User: An arginine juts from a helix at the site I'm looking at, on an OmpA-like domain-containing protein from unclassified Elusimicrobiota. What does this surface want from a 75-residue minibinder?

Target: MRGKLYQWFYFLVVVVFGCACSGSRRSDADREEARRAGLELQSIMDMVVSKQVPAIEFEFDSDKLLEPSFRTLDMVAEILLKHRTLKLTVTGHADDVGAEEYNKKLSLRRAVAVKSYLVLKGVYPDFIRVYGYGKSLLLVNETSDKARALNRRVEFQITTRNWESVY

Starting binder: MKPEEYYEKLKEMLENYDFSDEDKYDEFLDLVEEALDYFGKNREEIPKSDRKEFFELIQEVSEEFKKKEKEKAEE

Structure prediction before any mutation:
């Protein structure tokens, strides 16, 4: 990546809600489905790291998704469309540069842009939650250009929906 | 609200909103959530080209808010 600003997002955290289980057989099936979906999502992220598919990237200092990102987002959408009972959490992060409030708003808009694209692809909006943490959760606490590129990221987390725990 | 009404509201925002106003920012986020909910639940009734145009308009309005936020942060 000669001379290119690095804005790729490599970090994906797949977390199943630890206490969503109700003990029913449907709850067990939902946990297994979430586990399989998590492995599928991790496989996509491994392909991003090995450069088999594009990283999810934004224009500099913007929430505008770069065109190559849509191929990878299409793959994420396919997982959610296959596993319609699961929720996705999309969390935006920023680097250490700039005001905290500005970075919080930018990181939230980046997560919204991802949600907007996934809804465009057919994912139900109720199944996508978005958060923006700005620079409050740096992945790498350094001031180098490489550290800042790693901190400018969007993370995905798949969660289960416990159909029987809603009273 | 009808699909064309969301489209018209986003265009009106581009032309008329004070992008430095926090209340206008909240109105924009509320409209986006409402439009995405409508869009996702009525997907089969909305042409693919219109769905893409909503996505692009949302990004255009968001960019205007970003420009003003950046100007404030530099002051």
């Amino acid at each position: 990546m000669r001379g290119k600003l690095y804005q790729w997002f490599y970090f994906l955290v797949v977390v199943v809600f630890g206490c969503a289980c109700s003990g029913s057989r449907r709850s067990d099936a939902d946990r297994e489905e979430a586990r399989r979906a998590g492995l599928e999502l991790q496989s996509i992220m491994d392909m991003v790291v090995s450069k088999q598919v594009p990283a999810i990237e934004f224009e500099f200092d913007s929430d505008k998704l770069l065109e190559p990102s849509f191929r990878t987002l299409d793959m994420v959408a396919e997982i959610l469309l296959k596993h319609r009972t699961l929720k996705l959490t999309v969390t935006g992060h920023a680097d250490d540069v700039g005001a905290e409030e500005y970075n919080k708003k930018l990181s939230l808009r980046r997560a919204v842009a991802v949600k907007s694209y996934l809804v465009l692809k057919g994912v139900y909006p109720d199944f996508i939650r978005v958060y923006g943490y700005g620079k409050s959760l740096l992945l790498v606490n350094e001031t180098s250009d490489k550290a800042r590129a790693l901190n400018r990221r969007v993370e995905f987390q798949i969660t289960t929906r416990n159909w029987e725990s809603v009273y | 609200m009808k699909p064309e009404e969301y489209y018209e509201k986003l265009k009106e925002m581009l032309e008329n909103y004070d992008f430095s106003d926090e209340d206008k920012y909240d109105e924009f986020l509320d409209l986006v959530e409402e439009a995405l909910d409508y869009f996702g639940k009525n997907r089969e009734e909305i042409p693919k080209s219109d769905r893409k145009e909503f996505f692009e308009l949302i990004q255009e309005v968001s960019e205007e808010f970003k420009k003003k936020e950046k100007e404030k942060a530099e002051e």

Reply: Every structure and binding effect here is computed, and none is measured. Each mutant is compared with the baseline, the best design so far. At first that is the starting binder, which has no reliable placement on the target.

User: Does changing the binder's Phe55 to Ile do anything to binding at all?

Reply: Yes, it is predicted to weaken it. A smaller, branched side chain replaces an aromatic ring in helix 3, but neither design docks reliably, so contacts can't explain the loss. Phe55 stays.

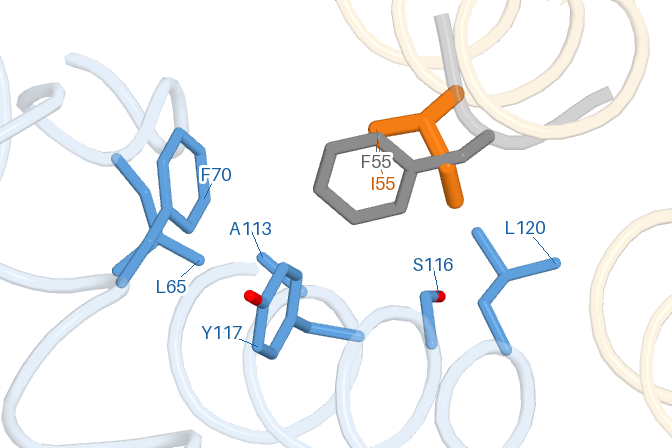
Phe55 to Ile near target Phe70, Tyr117 and Leu120, with the old side chain gray, the new one orange and target residues blue. Here and below, any dashes link polar atoms that lie close in one sampled model; a bond that most other predictions lack is treated as absent in the text.

User: Should I expect Glu63 to Ala with Glu69 to Ala to boost binding?

Reply: No, expect a decline. Helix 3 loses two negative charges, and the binder still has no settled position from which to read a cause. Both mutations are dropped.

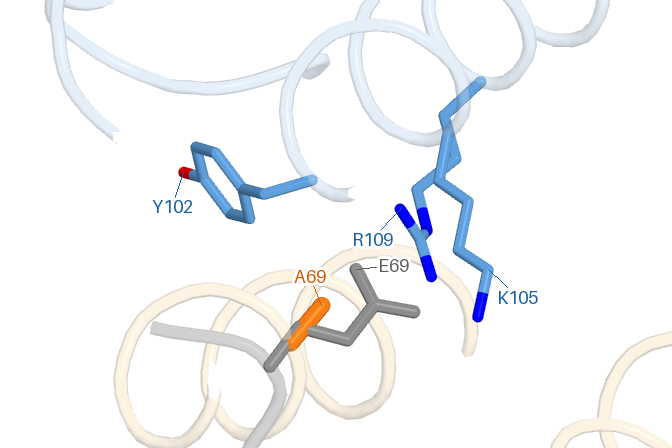
Glu69 to Ala, with target Tyr102, Lys105 and Arg109.

User: After Glu69 to Lys, Lys70 to Arg and Ala73 to Pro, how well does it bind?

Reply: Probably less well than before, so the baseline holds. Docking remains uncertain. Charge reversal or a proline fraying the end of helix 3 could be responsible.

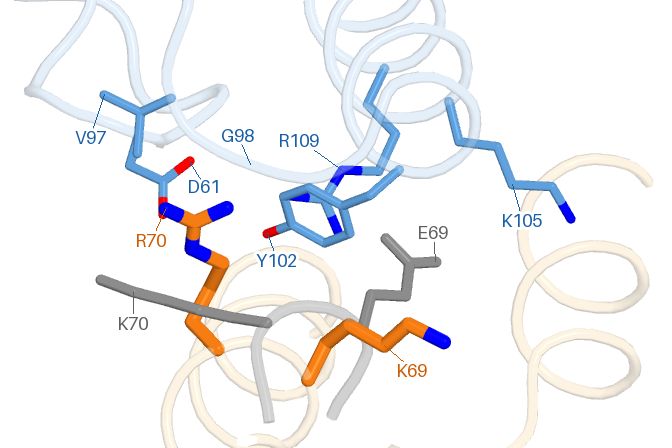
Glu69 to Lys and Lys70 to Arg, with target Asp61, Tyr102, Lys105 and Arg109.

User: Do Glu22 to Asp, Lys24 to Ala and Val61 to Met affect binding?

Reply: Yes, they strengthen predicted binding, and this mutant becomes the baseline. The binder now docks in a definite position. Yet Asp22 and Ala24 in helix 2 and Met61 in helix 3 make no lasting target contact, so the benefit may be indirect.

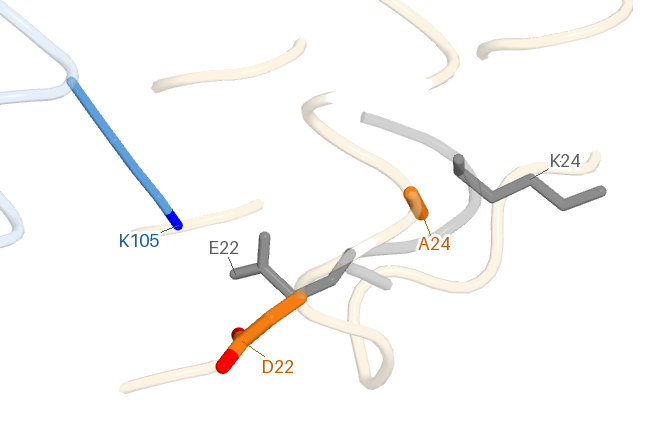
Glu22 to Asp and Lys24 to Ala, with target Lys105.

User: Should I expect a boost from Phe55 to Leu?

Reply: No, a decline is likely. In the baseline, Phe55 nestles against target Phe70, Ser116, Tyr117 and Leu120. With leucine, reliable docking disappears, suggesting that this largely hydrophobic patch prefers a broad, flat ring. Phe55 is kept.

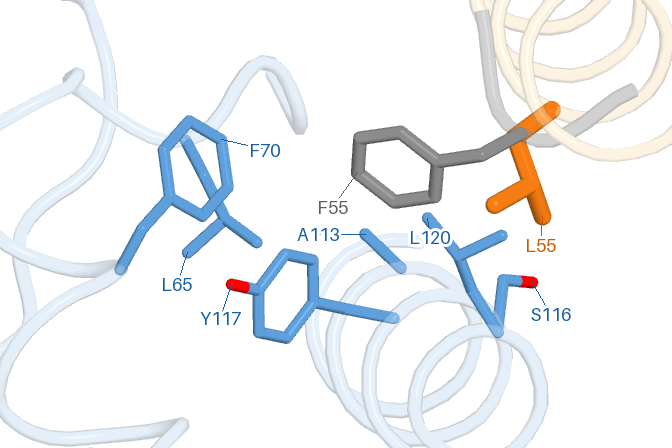
Phe55 to Leu, with target Phe70, Ser116, Tyr117 and Leu120.

User: How well does it bind after Ser49 to Glu and Phe65 to Glu?

Reply: Probably better than before, and both helix 3 mutations carry forward. Phe65 only grazes target Arg109, whereas Glu65 forms a salt bridge with it. Position 49 stays out of contact, so the new charge pair is the more plausible cause, though it isn't tested alone.

Elsewhere, target Lys105 gains a salt bridge to binder Asp22 and a hydrogen bond to the Phe19 backbone, while Asp22 nears the like-charged target Glu101. Binder Glu69 loses its bridges to Lys105 and Arg109, and binder Leu36 leaves target Val119.

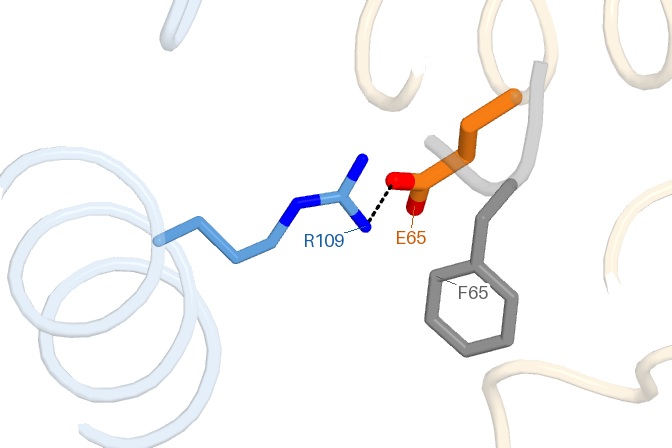
Phe65 to Glu, with target Arg109.

User: Do Val32 to Glu, Glu33 to Asp and Ser62 to Arg change binding at all?

Reply: Yes, they are predicted to weaken it greatly, and none is kept. Docking becomes uncertain. In helix 3, the binder's small Ser62 fits against the target's own Ser62 and hydrogen-bonds with target Asp63, where arginine may be too bulky. In helix 2, shortening Glu33 could strain its salt bridge to target Lys115, and Glu32 puts a charge where valine brushes target Val112.

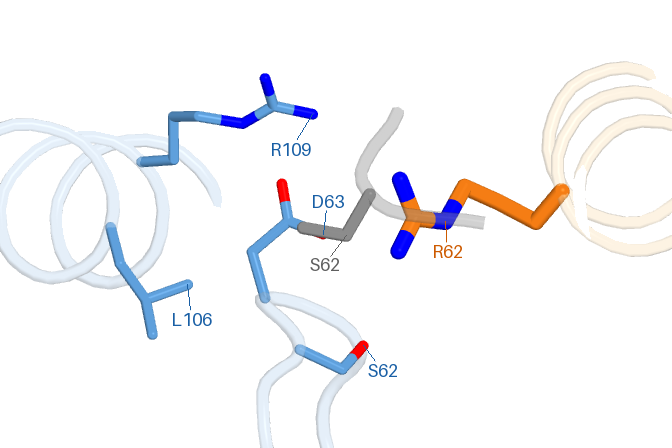
Ser62 to Arg overlaid on the earlier design's pose, with target Ser62, Asp63 and Arg109.

User: Should I expect Lys2 to Asn to help?

Reply: Yes, a boost is likely, and Asn2 joins the baseline. Neither side chain at this loop position holds on to the target. Farther away, binder Met61 gains contact with target Asp63, and binder Ser62 gains a hydrogen bond to target Arg109. How the mutation brings that about is unclear.

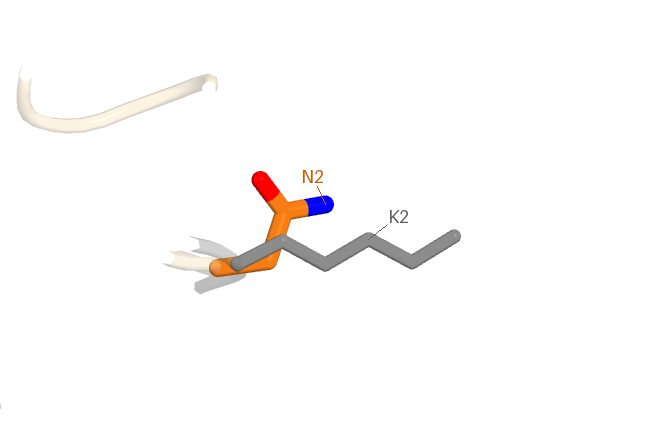
Lys2 to Asn, with no target residue near enough to draw.

User: After Tyr25 to Gly, Asp37 to Ala and Met61 to Ile, how does it bind?

Reply: Probably far less well, so the baseline stands. Tyr25 in helix 2 lies against target Lys105 and Arg109 and hydrogen-bonds to both; glycine loses all of that and may loosen the helix. Ile61 gives up methionine's contacts with target Asp63 and Arg109. Ala37, just brushing target Pro125, removes a like charge near target Asp126, but any relief is outweighed. The binder's Asp22 and Lys41 also lose their salt bridges.

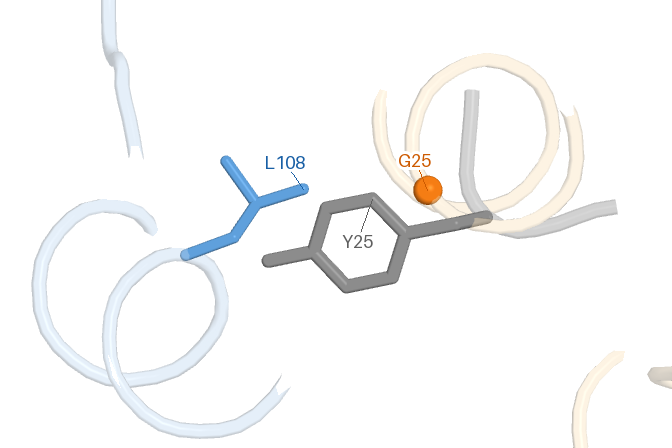
Tyr25 to Gly, with the old binder overlaid on the new pose and target Leu108 drawn.

User: Does Phe55 to Trp do anything to binding?

Reply: Yes, it sharply weakens predicted binding and is discarded. Tryptophan meets the same target residues as phenylalanine, but binder Met61 loses target Asp63 and Arg109, and binder Ser62 trades its hydrogen bond to Arg109 for one to target Ser62. The larger ring may nudge helix 3 out of place. Since isoleucine and leucine also fare worse, the patch seems to select for size and shape as well as hydrophobicity.

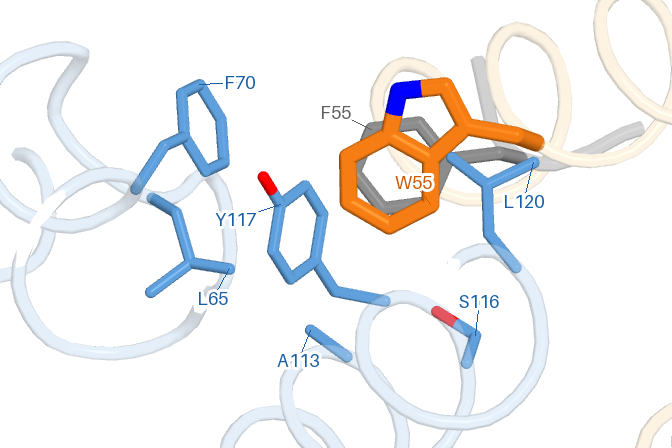
Phe55 to Trp, with target Phe70, Ser116, Tyr117 and Leu120.

User: Should I expect Tyr17 to Leu with Tyr25 to Ile to boost binding?

Reply: Yes, a gain is likely, and both enter the baseline. Loop position 17 has no lasting target contact either way. Ile25 sheds tyrosine's hydrogen bonds and its contact with target Arg109 but still leans on target Lys105. Binder Asp26 takes over the salt bridge to Lys105 from Asp22, which now rests against that lysine, and binder Leu29 reaches Arg109. Tyrosine thus looks dispensable, perhaps because a compact hydrophobic residue lets its neighbours close in.

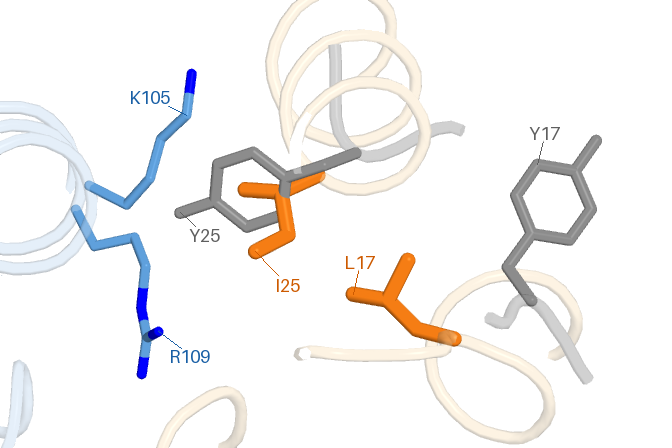
Tyr25 to Ile and Tyr17 to Leu, with target Lys105 and Arg109.

User: After Val32 to Leu and Gln59 to Thr, how well does it bind?

Reply: Probably much less well, and neither is kept. The mutant has no dependable placement. Val32 only skims target Val112, so leucine may be too large for its space. Gln59 in helix 3 lies along target Lys64, which the shorter threonine may not reach. Either could be at fault.

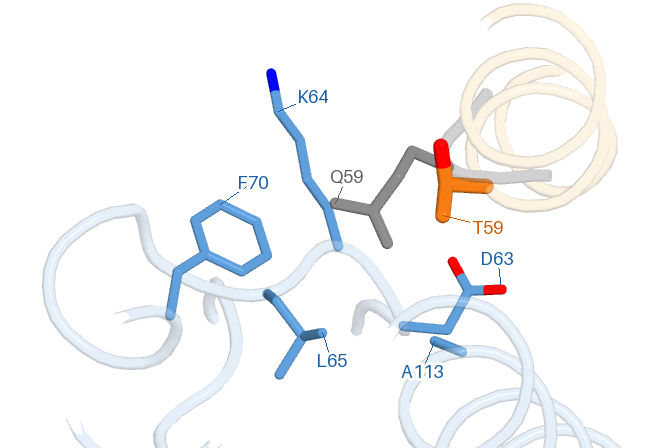
Gln59 to Thr, with target Asp63, Lys64 and Ala113.

User: Do Leu36 to Pro and Glu65 to Gly make any difference?

Reply: Yes, predicted binding falls steeply, so both are dropped. Reliable docking is lost. Leu36 in helix 2 covers target Lys115, Ser116 and Val119, and Glu65 pairs with target Arg109. Proline and glycine remove those side chains, and both tend to destabilize helices.

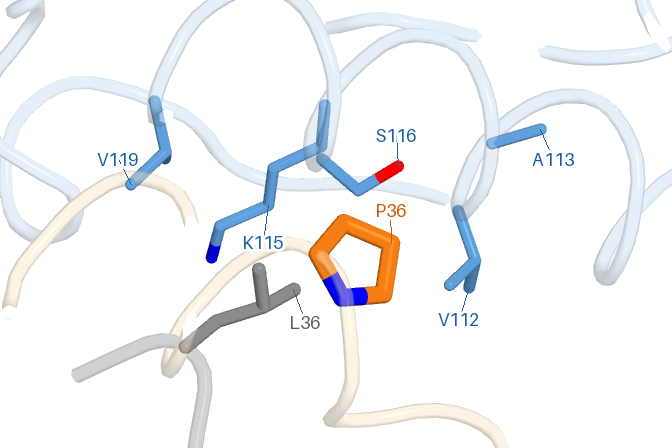
Leu36 to Pro overlaid on the earlier design's pose, with target Lys115, Ser116 and Val119.

User: Should I expect a gain from Leu29 to Met, Gln59 to Thr and Glu63 to Ala?

Reply: No, expect a large decline, leaving the baseline unchanged. In helix 2, Met29 keeps target Arg109 but swaps Leu108 for Val112. Thr59 meets target Ala113 instead of Lys64, and Ala63 removes a like charge near target Glu59. Binder Glu33 also stops resting on target Lys115, and binder Arg43 loses its hydrogen bond to target Val119. Thr59 recurs in two poor mutants, which makes it a suspect without isolating it.

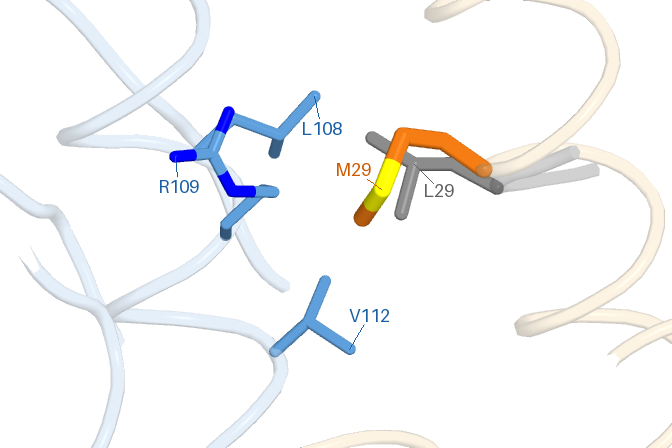
Leu29 to Met, with target Leu108, Arg109 and Val112.

User: How well does it bind after Lys52 to Ile?

Reply: Probably about as well as before. Either side chain at this helix 3 position only grazes target Leu120, so extra hydrophobicity seems to have little to work with. The baseline keeps Lys52.

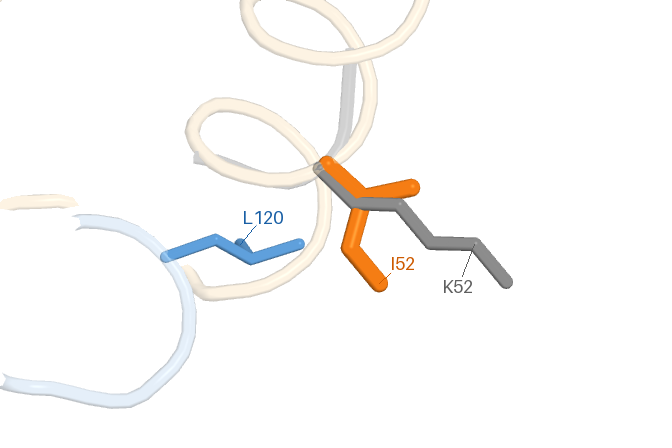
Lys52 to Ile, with target Leu120.

User: Do Phe19 to Leu, Gly40 to Met and Lys41 to Tyr alter binding?

Reply: Yes, they are expected to weaken it severely, and none carries forward. The binder no longer settles in a clear position. In the baseline, loop residue Phe19 rests on target Arg109. In helix 2, Gly40 sits lightly against target Val119, Tyr124 and Pro125, where methionine may not fit, and Lys41 makes a salt bridge to target Asp126 that tyrosine cannot replace.

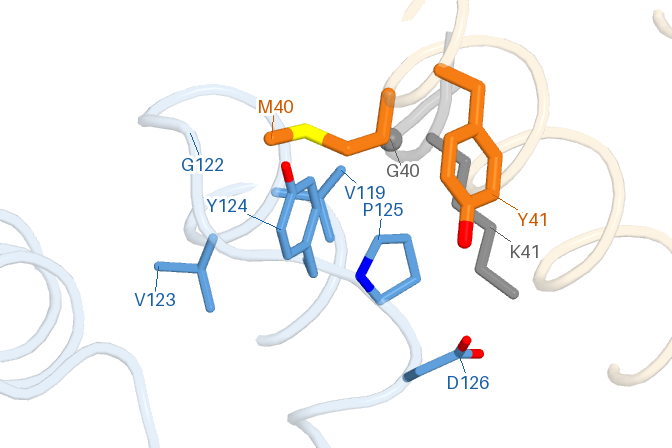
Gly40 to Met and Lys41 to Tyr, with target Val119, Tyr124, Pro125 and Asp126.

User: Should I expect Leu36 to Asn, Asp37 to Arg and Arg43 to Tyr to boost binding?

Reply: No, expect a steep decline, so the baseline stays. Docking again becomes uncertain. Arg37 might suit target Asp126, but Asn36 puts a polar group where leucine covers target Val119. Tyrosine is also unlikely to reproduce the hydrogen bonds from Arg43, in helix 2, to the backbone of target Val119 and Leu120.

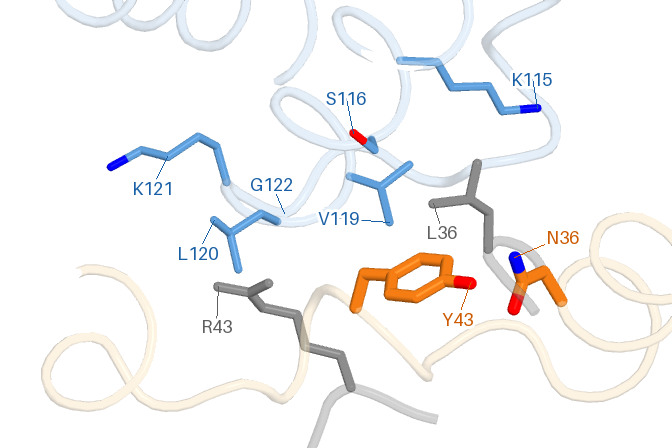
Arg43 to Tyr and Leu36 to Asn overlaid on the earlier design's pose, with target Lys115, Val119, Leu120 and Gly122.

User: Which design comes out best?

Reply: The one carrying Lys2 to Asn, Tyr17 to Leu, Glu22 to Asp, Lys24 to Ala, Tyr25 to Ile, Ser49 to Glu, Val61 to Met and Phe65 to Glu. It is predicted to bind far better than the start, with a confidently modelled interface.

Its sequence: MNPEEYYEKLKEMLENLDFSDDDAIDEFLDLVEEALDYFGKNREEIPKEDRKEFFELIQEMSEEEKKKEKEKAEE

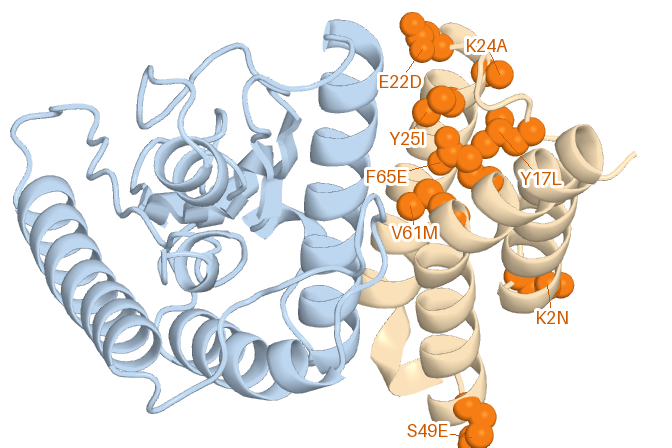
The final complex, with the target pale blue, the binder pale orange and side chains that differ from the start as orange spheres.

User: So what does this target want from a binder?

Reply: The predictions favor a closely fitted hydrophobic centre: binder Phe55 against target Phe70, Tyr117 and Leu120, binder Leu36 over target Val119, and nonpolar side chains at binder positions 19, 25, 29 and 61 along target Lys105 and Arg109.

Around that centre they favor complementary charges, with binder Asp26, Glu33 and Glu65 facing target Lys105, Lys115 and Arg109 respectively, and binder Lys41 facing target Asp126. They also favor a small hydrogen-bonding residue at binder position 62, glutamine at 59 beside target Lys64, and arginine at 43 reaching the target backbone.

They disfavor shrinking or enlarging Phe55, the only one of these positions tested alone. From combined mutations, they also suggest avoiding bulk at binder positions 40 and 62, a larger or charged residue at 32, a polar one at 36, and proline or glycine in place of helical contact residues.